# Side-chain replacements in a minibinder against elephant interleukin-3

Target, interleukin-3 from Loxodonta africana: MSSLPTLHLLLLLLSLELQAPKAQGMPVTAPQHYSVMINEIKEILQKSPPLNSATPSDTEKTILRDRASLKPNLDAFLKATENFKEKGGSSISKNLRKFHPCLPKAKPQTASIVIQNDWEDFRGKLYPYLETLKAFLMIKSVWFS

Starting minibinder, 63 residues: EKFTEEEIEELEEELSDFFTDKEVEEMKREMRSKPREIVLPKIYAIISMFNYYFGGRNGRRRR

Computed backbone of the complex, before any changes:
């Protein structure tokens, strides 16, 4: 076999998707732990009224969904929480910091999201980021569970 | 049959886009200790899921 993508690998990939059982007796994986922390953040965000017009632009959505920007974006949200302590920013920051060691290093000059000093802008960008983060961590758990 | 060191180095470059250095070292230990037939499907499953969900550079083109 002279290349990584082969017919055998494609067939095995399909088989894994049909039967991805967890071994009995294995400890709860880190992704399940992170889902609880993400949900705690979402509960804090949900205490505010529904978003009015704080929808990220298409360019901003691209950055928020880019796995290469996951760590620079996390840093941006962590910094932004300092402006929202009355809104639960300290609790958000506590949970977000636990994700930092789980993310790969960003390449130099990787784009990061810009967050206005405005709670609705922060909240509107953090929601889609958390969905991206959740998906990323869940995919990684396939190897480490 | 196990992975060669050259194969592990090529996979490390690809995996480092998704995994921390510590995680890559753990994956390399598994690549060295287990048969290729057991490990390679896990690698392809993970890379395929990342590419499907994030699409590398073009994941949003399938809307």
């Amino acid at each position: 076999m002279s290349s990584l993508p082969t017919l055998h690998l494609l067939l095995l990939l399909l088989s894994l998707e049909l039967q991805a059982p967890k071994a009995q007796g294995m400890p709860v994986t880190a992704p399940q732990h992170y889902s609880v922390m993400i949900n705690e953040i979402k509960e804090i965000l949900q205490k505010s009224p529904p978003l009015n017009s704080a929808t990220p632009s298409d360019t901003e959505k691209t950055i928020l969904r880019d796995r290469a920007s996951l760590k620079p974006n996390l840093d941006a949200f962590l910094k932004a929480t300092e402006n929202f302590k009355e809104k639960g920013g300290s609790s958000i920051s506590k949970n977000l910091r636990k994700f930092h060691p789980c993310l790969p290093k960003a390449k130099p000059q990787t784009a990061s999201i810009v967050i206005q000093n405005d709670w609705e802008d922060f909240r509107g960008k953090l929601y889609p980021y958390l969905e991206t983060l959740k998906a990323f961590l869940m995919i990684k758990s396939v190897w480490f569970s | 049959e196990k992975f060669t060191e050259e194969e592990i180095e090529e996979l490390e470059e690809e995996l480092s886009d998704f995994f921390t250095d510590k995680e890559v070292e753990e994956m390399k230990r598994e690549m060295r200790s287990k048969p290729r037939e057991i490990v390679l499907p896990k690698i392809y499953a993970i890379i395929s899921m990342f590419n499907y969900y994030f699409g590398g550079r073009n994941g949003r083109r399938r809307r």

In the starting model, the three-helix binder lay against a largely hydrophobic stretch of the target comprising A135, F136, I139, K140, V142, W143 and F144, and also reached target R67, C102 and L103. All structures and outcomes described here were computed, and none came from a binding measurement. Each mutant was made from, and compared with, the best design up to that point, called the template. Replacement positions always refer to the binder.

## F to M at position 50

Binder F50, in helix 3, rested against target F136, I139 and K140. With methionine there, the mutant was predicted to bind better and became the template.

Of those partners, M50 kept only I139. The binder shifted, bringing its F18 onto target F136, I139 and K140 while giving up a hydrogen bond to target R67 and a salt bridge to target K105. The slimmer, more flexible methionine may have made room for the F18 ring on this patch.

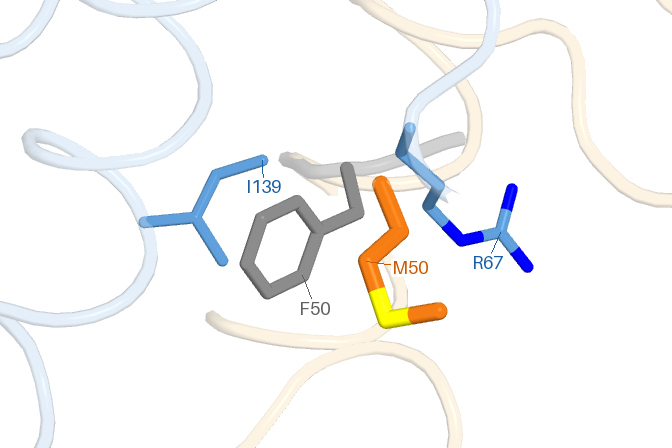
F to M at position 50 near target R67 and I139, with the old binder superposed on the new pose (old side chain gray, new one orange, target residues blue). Throughout, dashed lines are the polar contacts of just the one model drawn; the text counts only contacts that most of the models share.

## F to Y at position 18

In helix 1, binder F18 now touched target R67, F136, I139 and K140. The tyrosine mutant was predicted to bind more weakly, and the template was retained.

In a shifted pose, Y18 touched only target R67, and binder M49 and Y53 lost target M138. The added hydroxyl was probably hard to accommodate on the hydrophobic patch that the ring occupied in this template.

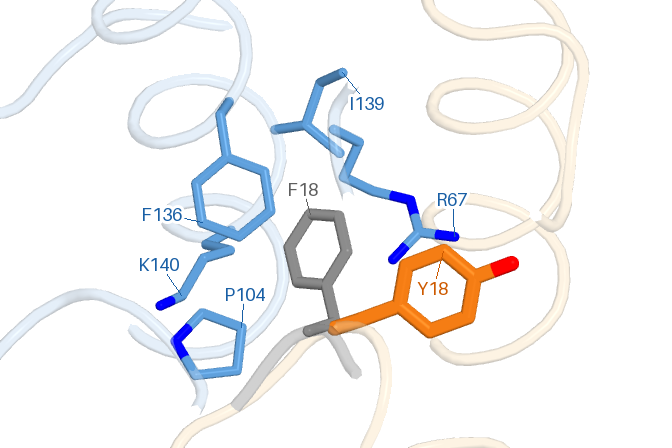
F to Y at position 18, with target R67, P104, F136, I139 and K140.

## E to H at position 26, A to L at position 45 and I to L at position 47

Binder E26, in helix 2, lay against target F144. In helix 3, A45 grazed target V142 and I47 touched target L14. This mutant was expected to be a weaker binder and was set aside.

H26 added target M26 and P27, and L45 reached target L12, but L47 had no lasting partner. The binder moved, drawing its F18 off target F136, I139 and K140. That lost packing may have outweighed the gains, although no single replacement could be blamed.

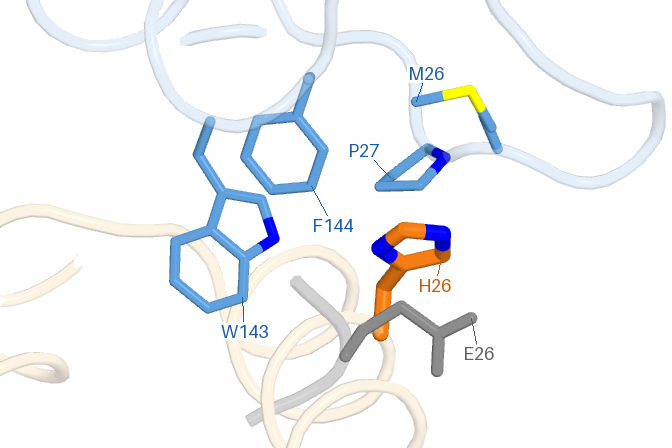
E to H at position 26, with target M26, P27, W143 and F144.

## E to S at position 14 and E to D at position 30

Binder E14, in helix 1, made no consistent contact, whereas E30, in helix 2, leaned on target W143 and hydrogen-bonded to it. Predicted to bind more tightly, the double mutant became the template.

D30 preserved both interactions, and S14 touched target L11. Binder E10, L40 and K42 gained target L11, L7 and V142, respectively, while binder F18 lost target K140. A small, uncharged serine may have let helix 1 approach the target's leucine-rich N-terminal helix, but its effect was not separated from that of D30.

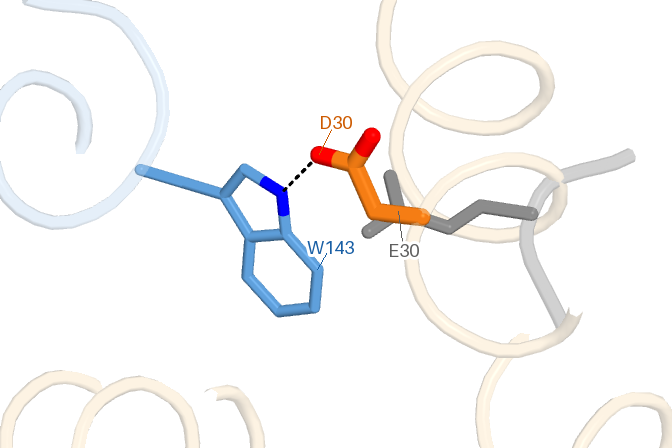
E to D at position 30, with target W143.

## D to W at position 17 and R to D at position 63

Binder D17, in helix 1, formed a salt bridge with target K107, and the terminal R63 brushed target R65. The mutant was predicted to bind far worse, so neither replacement was kept.

W17 lay against target K107 but could not pair with its charge, and D63 had no stable partner. Despite some new packing by helix 3, binder F3 and L40 lost target L7, and binder S14 lost target L11. Both the missing salt bridge and the loosened leucine contacts plausibly contributed.

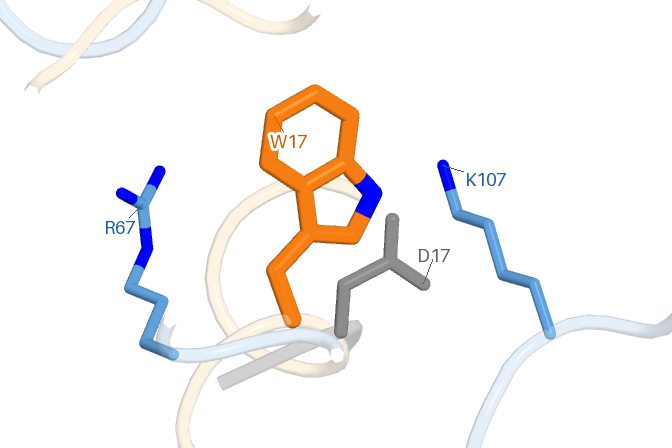
D to W at position 17, with target R67 and K107.

## E to H at position 26

Binder E26, which touched target F144, was this time replaced alone. The mutant was predicted to bind about as well as the template, which stayed unchanged.

H26 also touched target F144, suggesting that this contact did not need a negative charge. The earlier triple mutant therefore more likely suffered from L45 or L47, although its template was different.

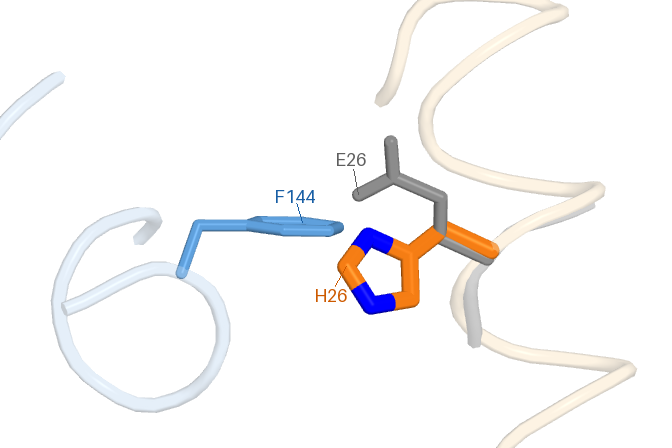
E to H at position 26, with target F144.

## E to R at position 23, D to P at position 30 and N to K at position 51

In helix 2, binder E23 formed a salt bridge with target K140 and touched target F144, while binder D30 hydrogen-bonded to target W143. In helix 3, N51 hydrogen-bonded to the target backbone at L13 and L18 and contacted target E17 and L18. The mutant was expected to be a much weaker binder and was discarded.

No reliable pose emerged, so new contacts could not be assigned. Any of the replacements could have been harmful: arginine might repel target K140, proline tends to break helices, and lysine cannot reproduce the hydrogen bonding of a short amide.

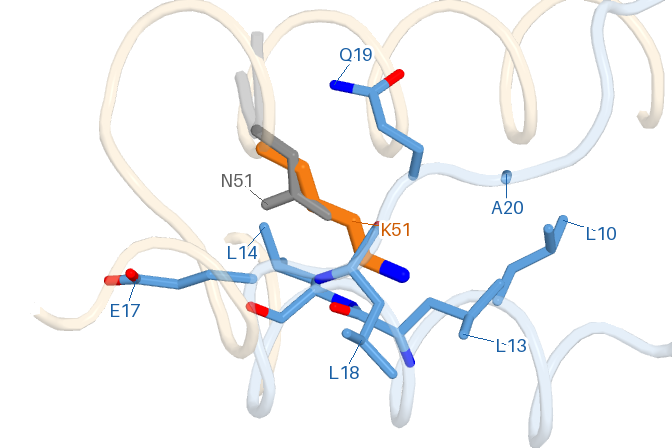
N to K at position 51, with the mutant superposed on the template's pose near target L13, L14, E17 and L18.

## Y to R at position 53 and F to L at position 54

Near the end of helix 3, binder Y53 touched target A135 and M138, and binder F54 sat among target R67, T132, F136 and I139. Replacing both gave a mutant predicted to bind far more weakly, and the template stood.

R53 kept only target A135, and L54 merely skimmed target R67. The binder shifted and lost contacts with target L4, L7 and L11. One or both rings probably supplied a broad packing surface that the new side chains could not match.

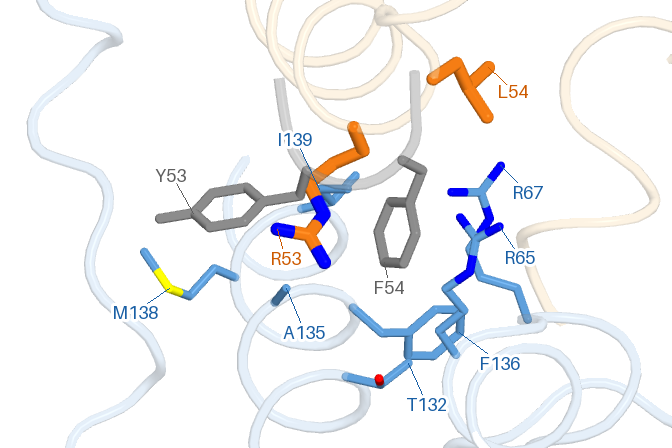
Y to R at position 53 and F to L at position 54, with target R67, T132, A135, F136, M138 and I139.

## M to I at position 27 and Y to F at position 44

Binder M27, in helix 2, touched target W143 and F144. Binder Y44, in helix 3, contacted target L4, L10 and A20 through A23, and hydrogen-bonded to the backbone of target P21 and K22. The mutant was predicted to bind much worse and was not carried forward.

I27 retained only target W143, and F44 moved onto target L9, L10 and L13. In the altered pose, hydrogen bonds to target K140 and W143 appeared, but binder E10 lost its bond to target H8. Removing the tyrosine hydroxyl may have released the target loop, though the shorter, branched isoleucine could also have mattered.

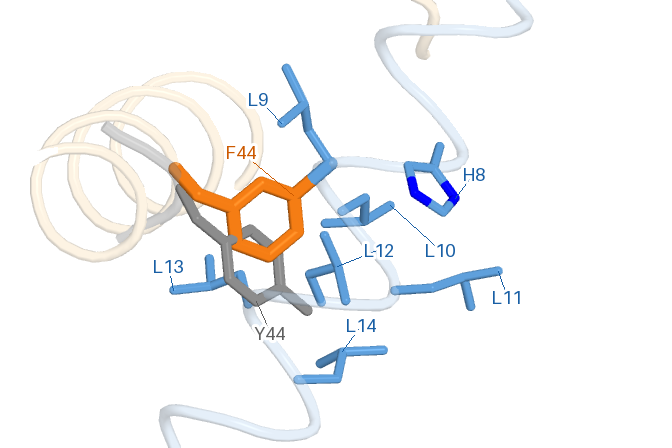
Y to F at position 44 near target L9, L10 and L13, with the old binder superposed on the new pose.

## L to E at position 40 and Y to E at position 44

Binder L40, in helix 3, rested on target L4 and L7, a turn away from Y44 and its contacts with target L4, L10 and the A20 to A23 loop. With glutamate at both positions, a far weaker binder was expected, and the template was kept.

E40 found no regular partner, and E44 only grazed target S3. The pose changed, and binder F3 and E7 lost target L7. Charged carboxylates are costly to bury and were probably a poor match for this leucine-rich surface.

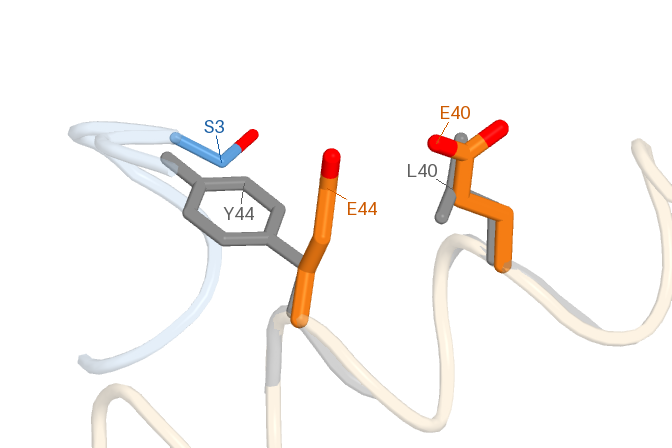
L to E at position 40 and Y to E at position 44, with target S3 and the old binder superposed on the new pose.

## F to Y at position 18, T to M at position 20 and E to S at position 37

Binder F18 by now touched target L14 and R67. Binder T20, in the loop after helix 1, touched target C102, and binder E37, in helix 3, had no persistent contact. The mutant was predicted to bind better, and all three replacements entered the template.

M20 spread across target P101, C102, L103 and P104, whereas Y18 kept the same partners and S37 still had none. Binder M50 gained target R67 and F136, although binder Y44 lost its hydrogen bond to target P21. The longer, nonpolar methionine offered a plausible explanation, but it was not tested alone. Tyrosine at position 18, unfavorable earlier, may have been tolerated because the ring had already left target F136 and I139.

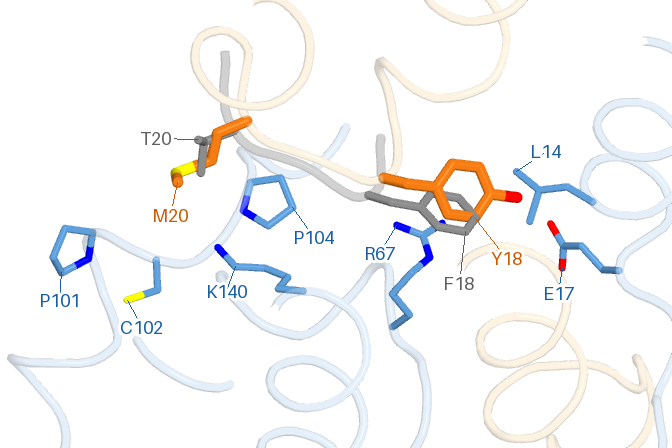
T to M at position 20 and F to Y at position 18, with target L14, R67, P101, C102 and P104.

## E to Q at position 10

Binder E10, in helix 1, hydrogen-bonded to target H8 and lay against target H8 and L11. The glutamine mutant was predicted to bind much more weakly and was dropped.

Q10 made only glancing contact with target P5, T6 and L7. As the binder shifted, its F3, S14 and Y18 lost target L7, L11 and L14, respectively. Because glutamine is close to glutamate in size, the carboxylate itself probably helped hold the two helices in register.

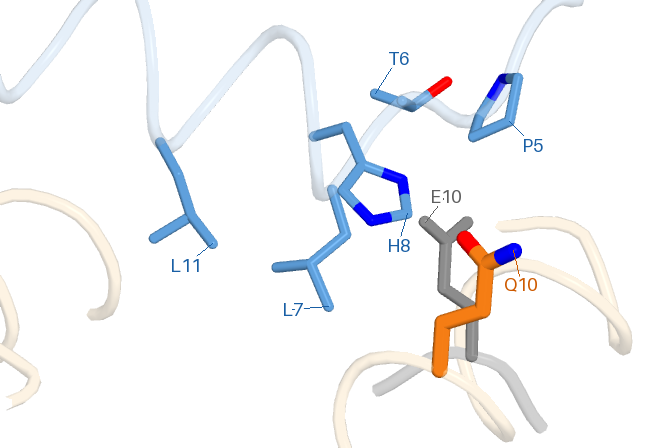
E to Q at position 10, with target P5, T6, L7, H8 and L11.

## E to L at position 26, V to D at position 39 and P to K at position 41

Binder E26 touched target F144, while V39 and P41, early in helix 3, touched target W143 and L4, respectively. Far worse binding was predicted for this mutant, leaving the template in place.

L26 and D39 kept their partners, but K41 lost target L4, and binder N51 no longer leaned on target L18. These modest changes did not fully explain so large an effect. Placing charges beside nonpolar target residues may have added to the cost.

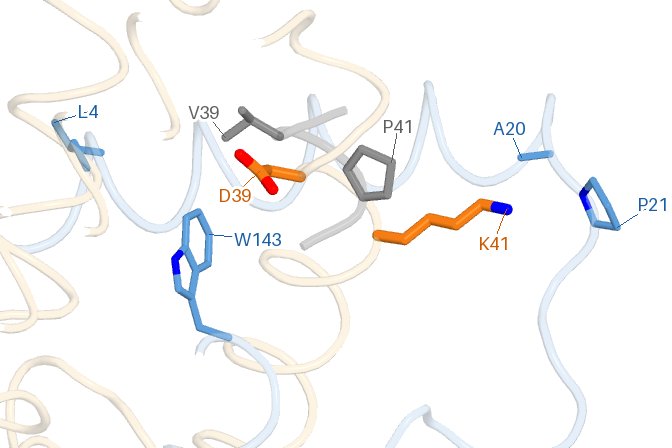
P to K at position 41 and V to D at position 39, with target L4, A20, P21 and W143.

## M to F at position 20

Binder M20 lay along target P101 through P104. With phenylalanine in its place, the mutant was expected to be a much weaker binder, so methionine stayed.

F20 held target C102 through P104 but lost P101. Binder Y18 gained a hydrogen bond to target R67 as binder D17 lost one, and binder Y18 and M50 lost target L14 and F136, respectively. A rigid ring probably followed this surface less well than a flexible chain and disturbed its neighbors.

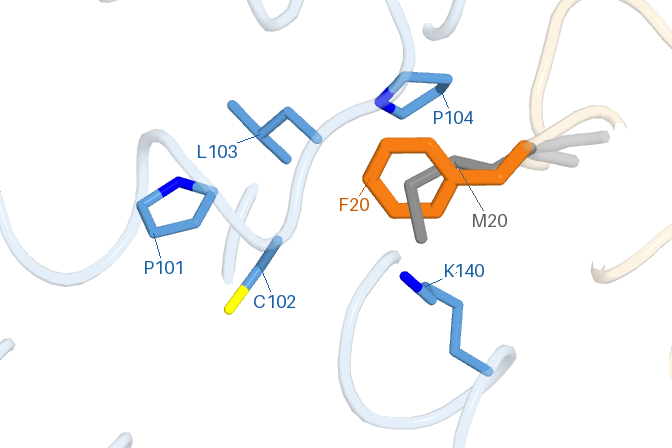
M to F at position 20, with target P101, C102, L103, P104 and K140.

## E to D at position 10

Binder E10, which hydrogen-bonded to target H8 and touched target L11, was shortened by one methylene group. The mutant was predicted to bind far worse and was not adopted.

D10 lost target H8 and scarcely reached target L11. Binder S14 and I47 also lost target L11, and I47 lost target L14. Together with the glutamine mutant, this suggested that position 10 needed both the charge and the reach of glutamate.

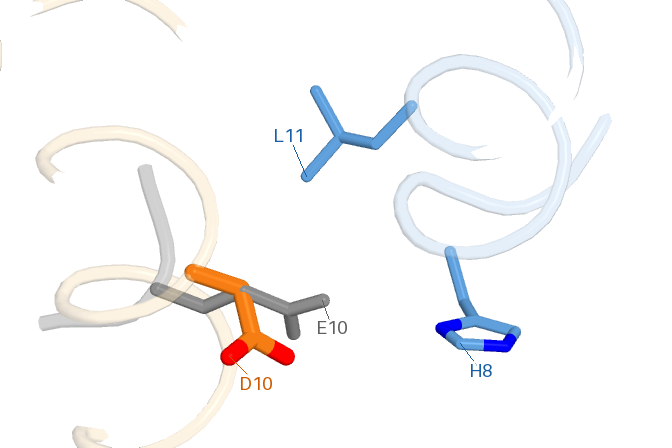
E to D at position 10, with target H8 and L11.

## L to N at position 15 and E to K at position 23

Binder L15, in helix 1, lightly touched target L14, and binder E23 paired with target K140 while resting on target F144. Predicted to bind far more weakly, this mutant did not displace the template.

The complex could not be modelled with confidence. Lysine at position 23, like arginine earlier, may have repelled target K140, but neither charge reversal was tested alone. A polar asparagine at position 15 could also have loosened the binder's own core.

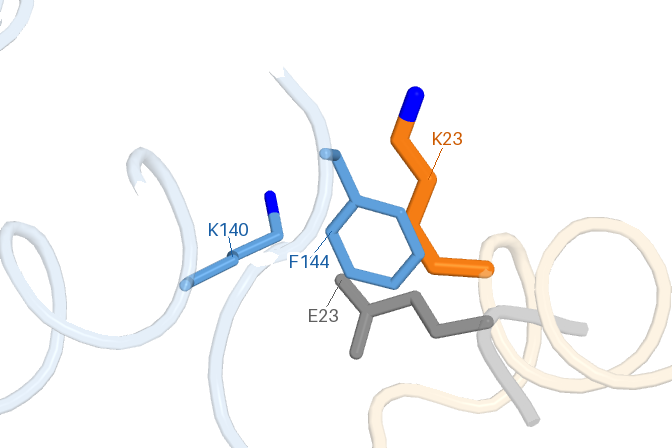
E to K at position 23, with target K140 and F144.

## The best design

The best design overall had this sequence: EKFTEEEIEELEESLSDYFMDKEVEEMKRDMRSKPRSIVLPKIYAIISMMNYYFGGRNGRRRR

It differed from the starting design in carrying S14, Y18, M20, D30, S37 and M50. It was predicted to bind far better than the start, and its interface was modelled with confidence.

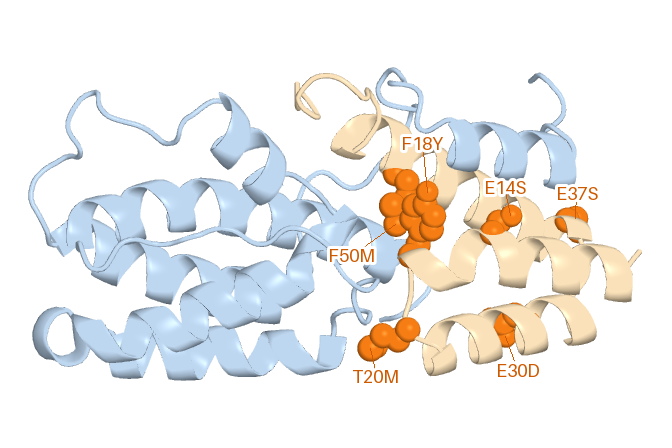
The whole final complex, with the target pale blue, the binder pale orange and side chains that differ from the start as orange spheres.

## What the predictions favored for this target

The predictions favored broad nonpolar coverage of the target's C-terminal helix. Binder I46, M49, M50, Y53 and F54 surrounded target I139, with methionine preferred to phenylalanine at position 50 and the aromatic pair at positions 53 and 54 best left intact. Binder M27, D30 and V39 met target W143, and the acidic binder E23 paired with target K140. Position 26 accepted histidine as readily as glutamate.

Against the target's leucine-rich N-terminal region, the favored binder had glutamate at position 10 to reach target H8, a small serine at position 14, and L40, P41, Y44 and I47 for packing. At position 20, flexible methionine appeared to suit target P101 through P104.

The clearest things to avoid, each isolated by a single replacement, were shortening or neutralizing binder E10, placing phenylalanine at position 20, and adding a hydroxyl at position 18 while that ring lay on target F136 and I139. Combined mutants argued, less directly, against a positive charge at position 23, proline at position 30, charged residues at positions 39 to 41 and 44, and removal of the salt bridge between binder D17 and target K107.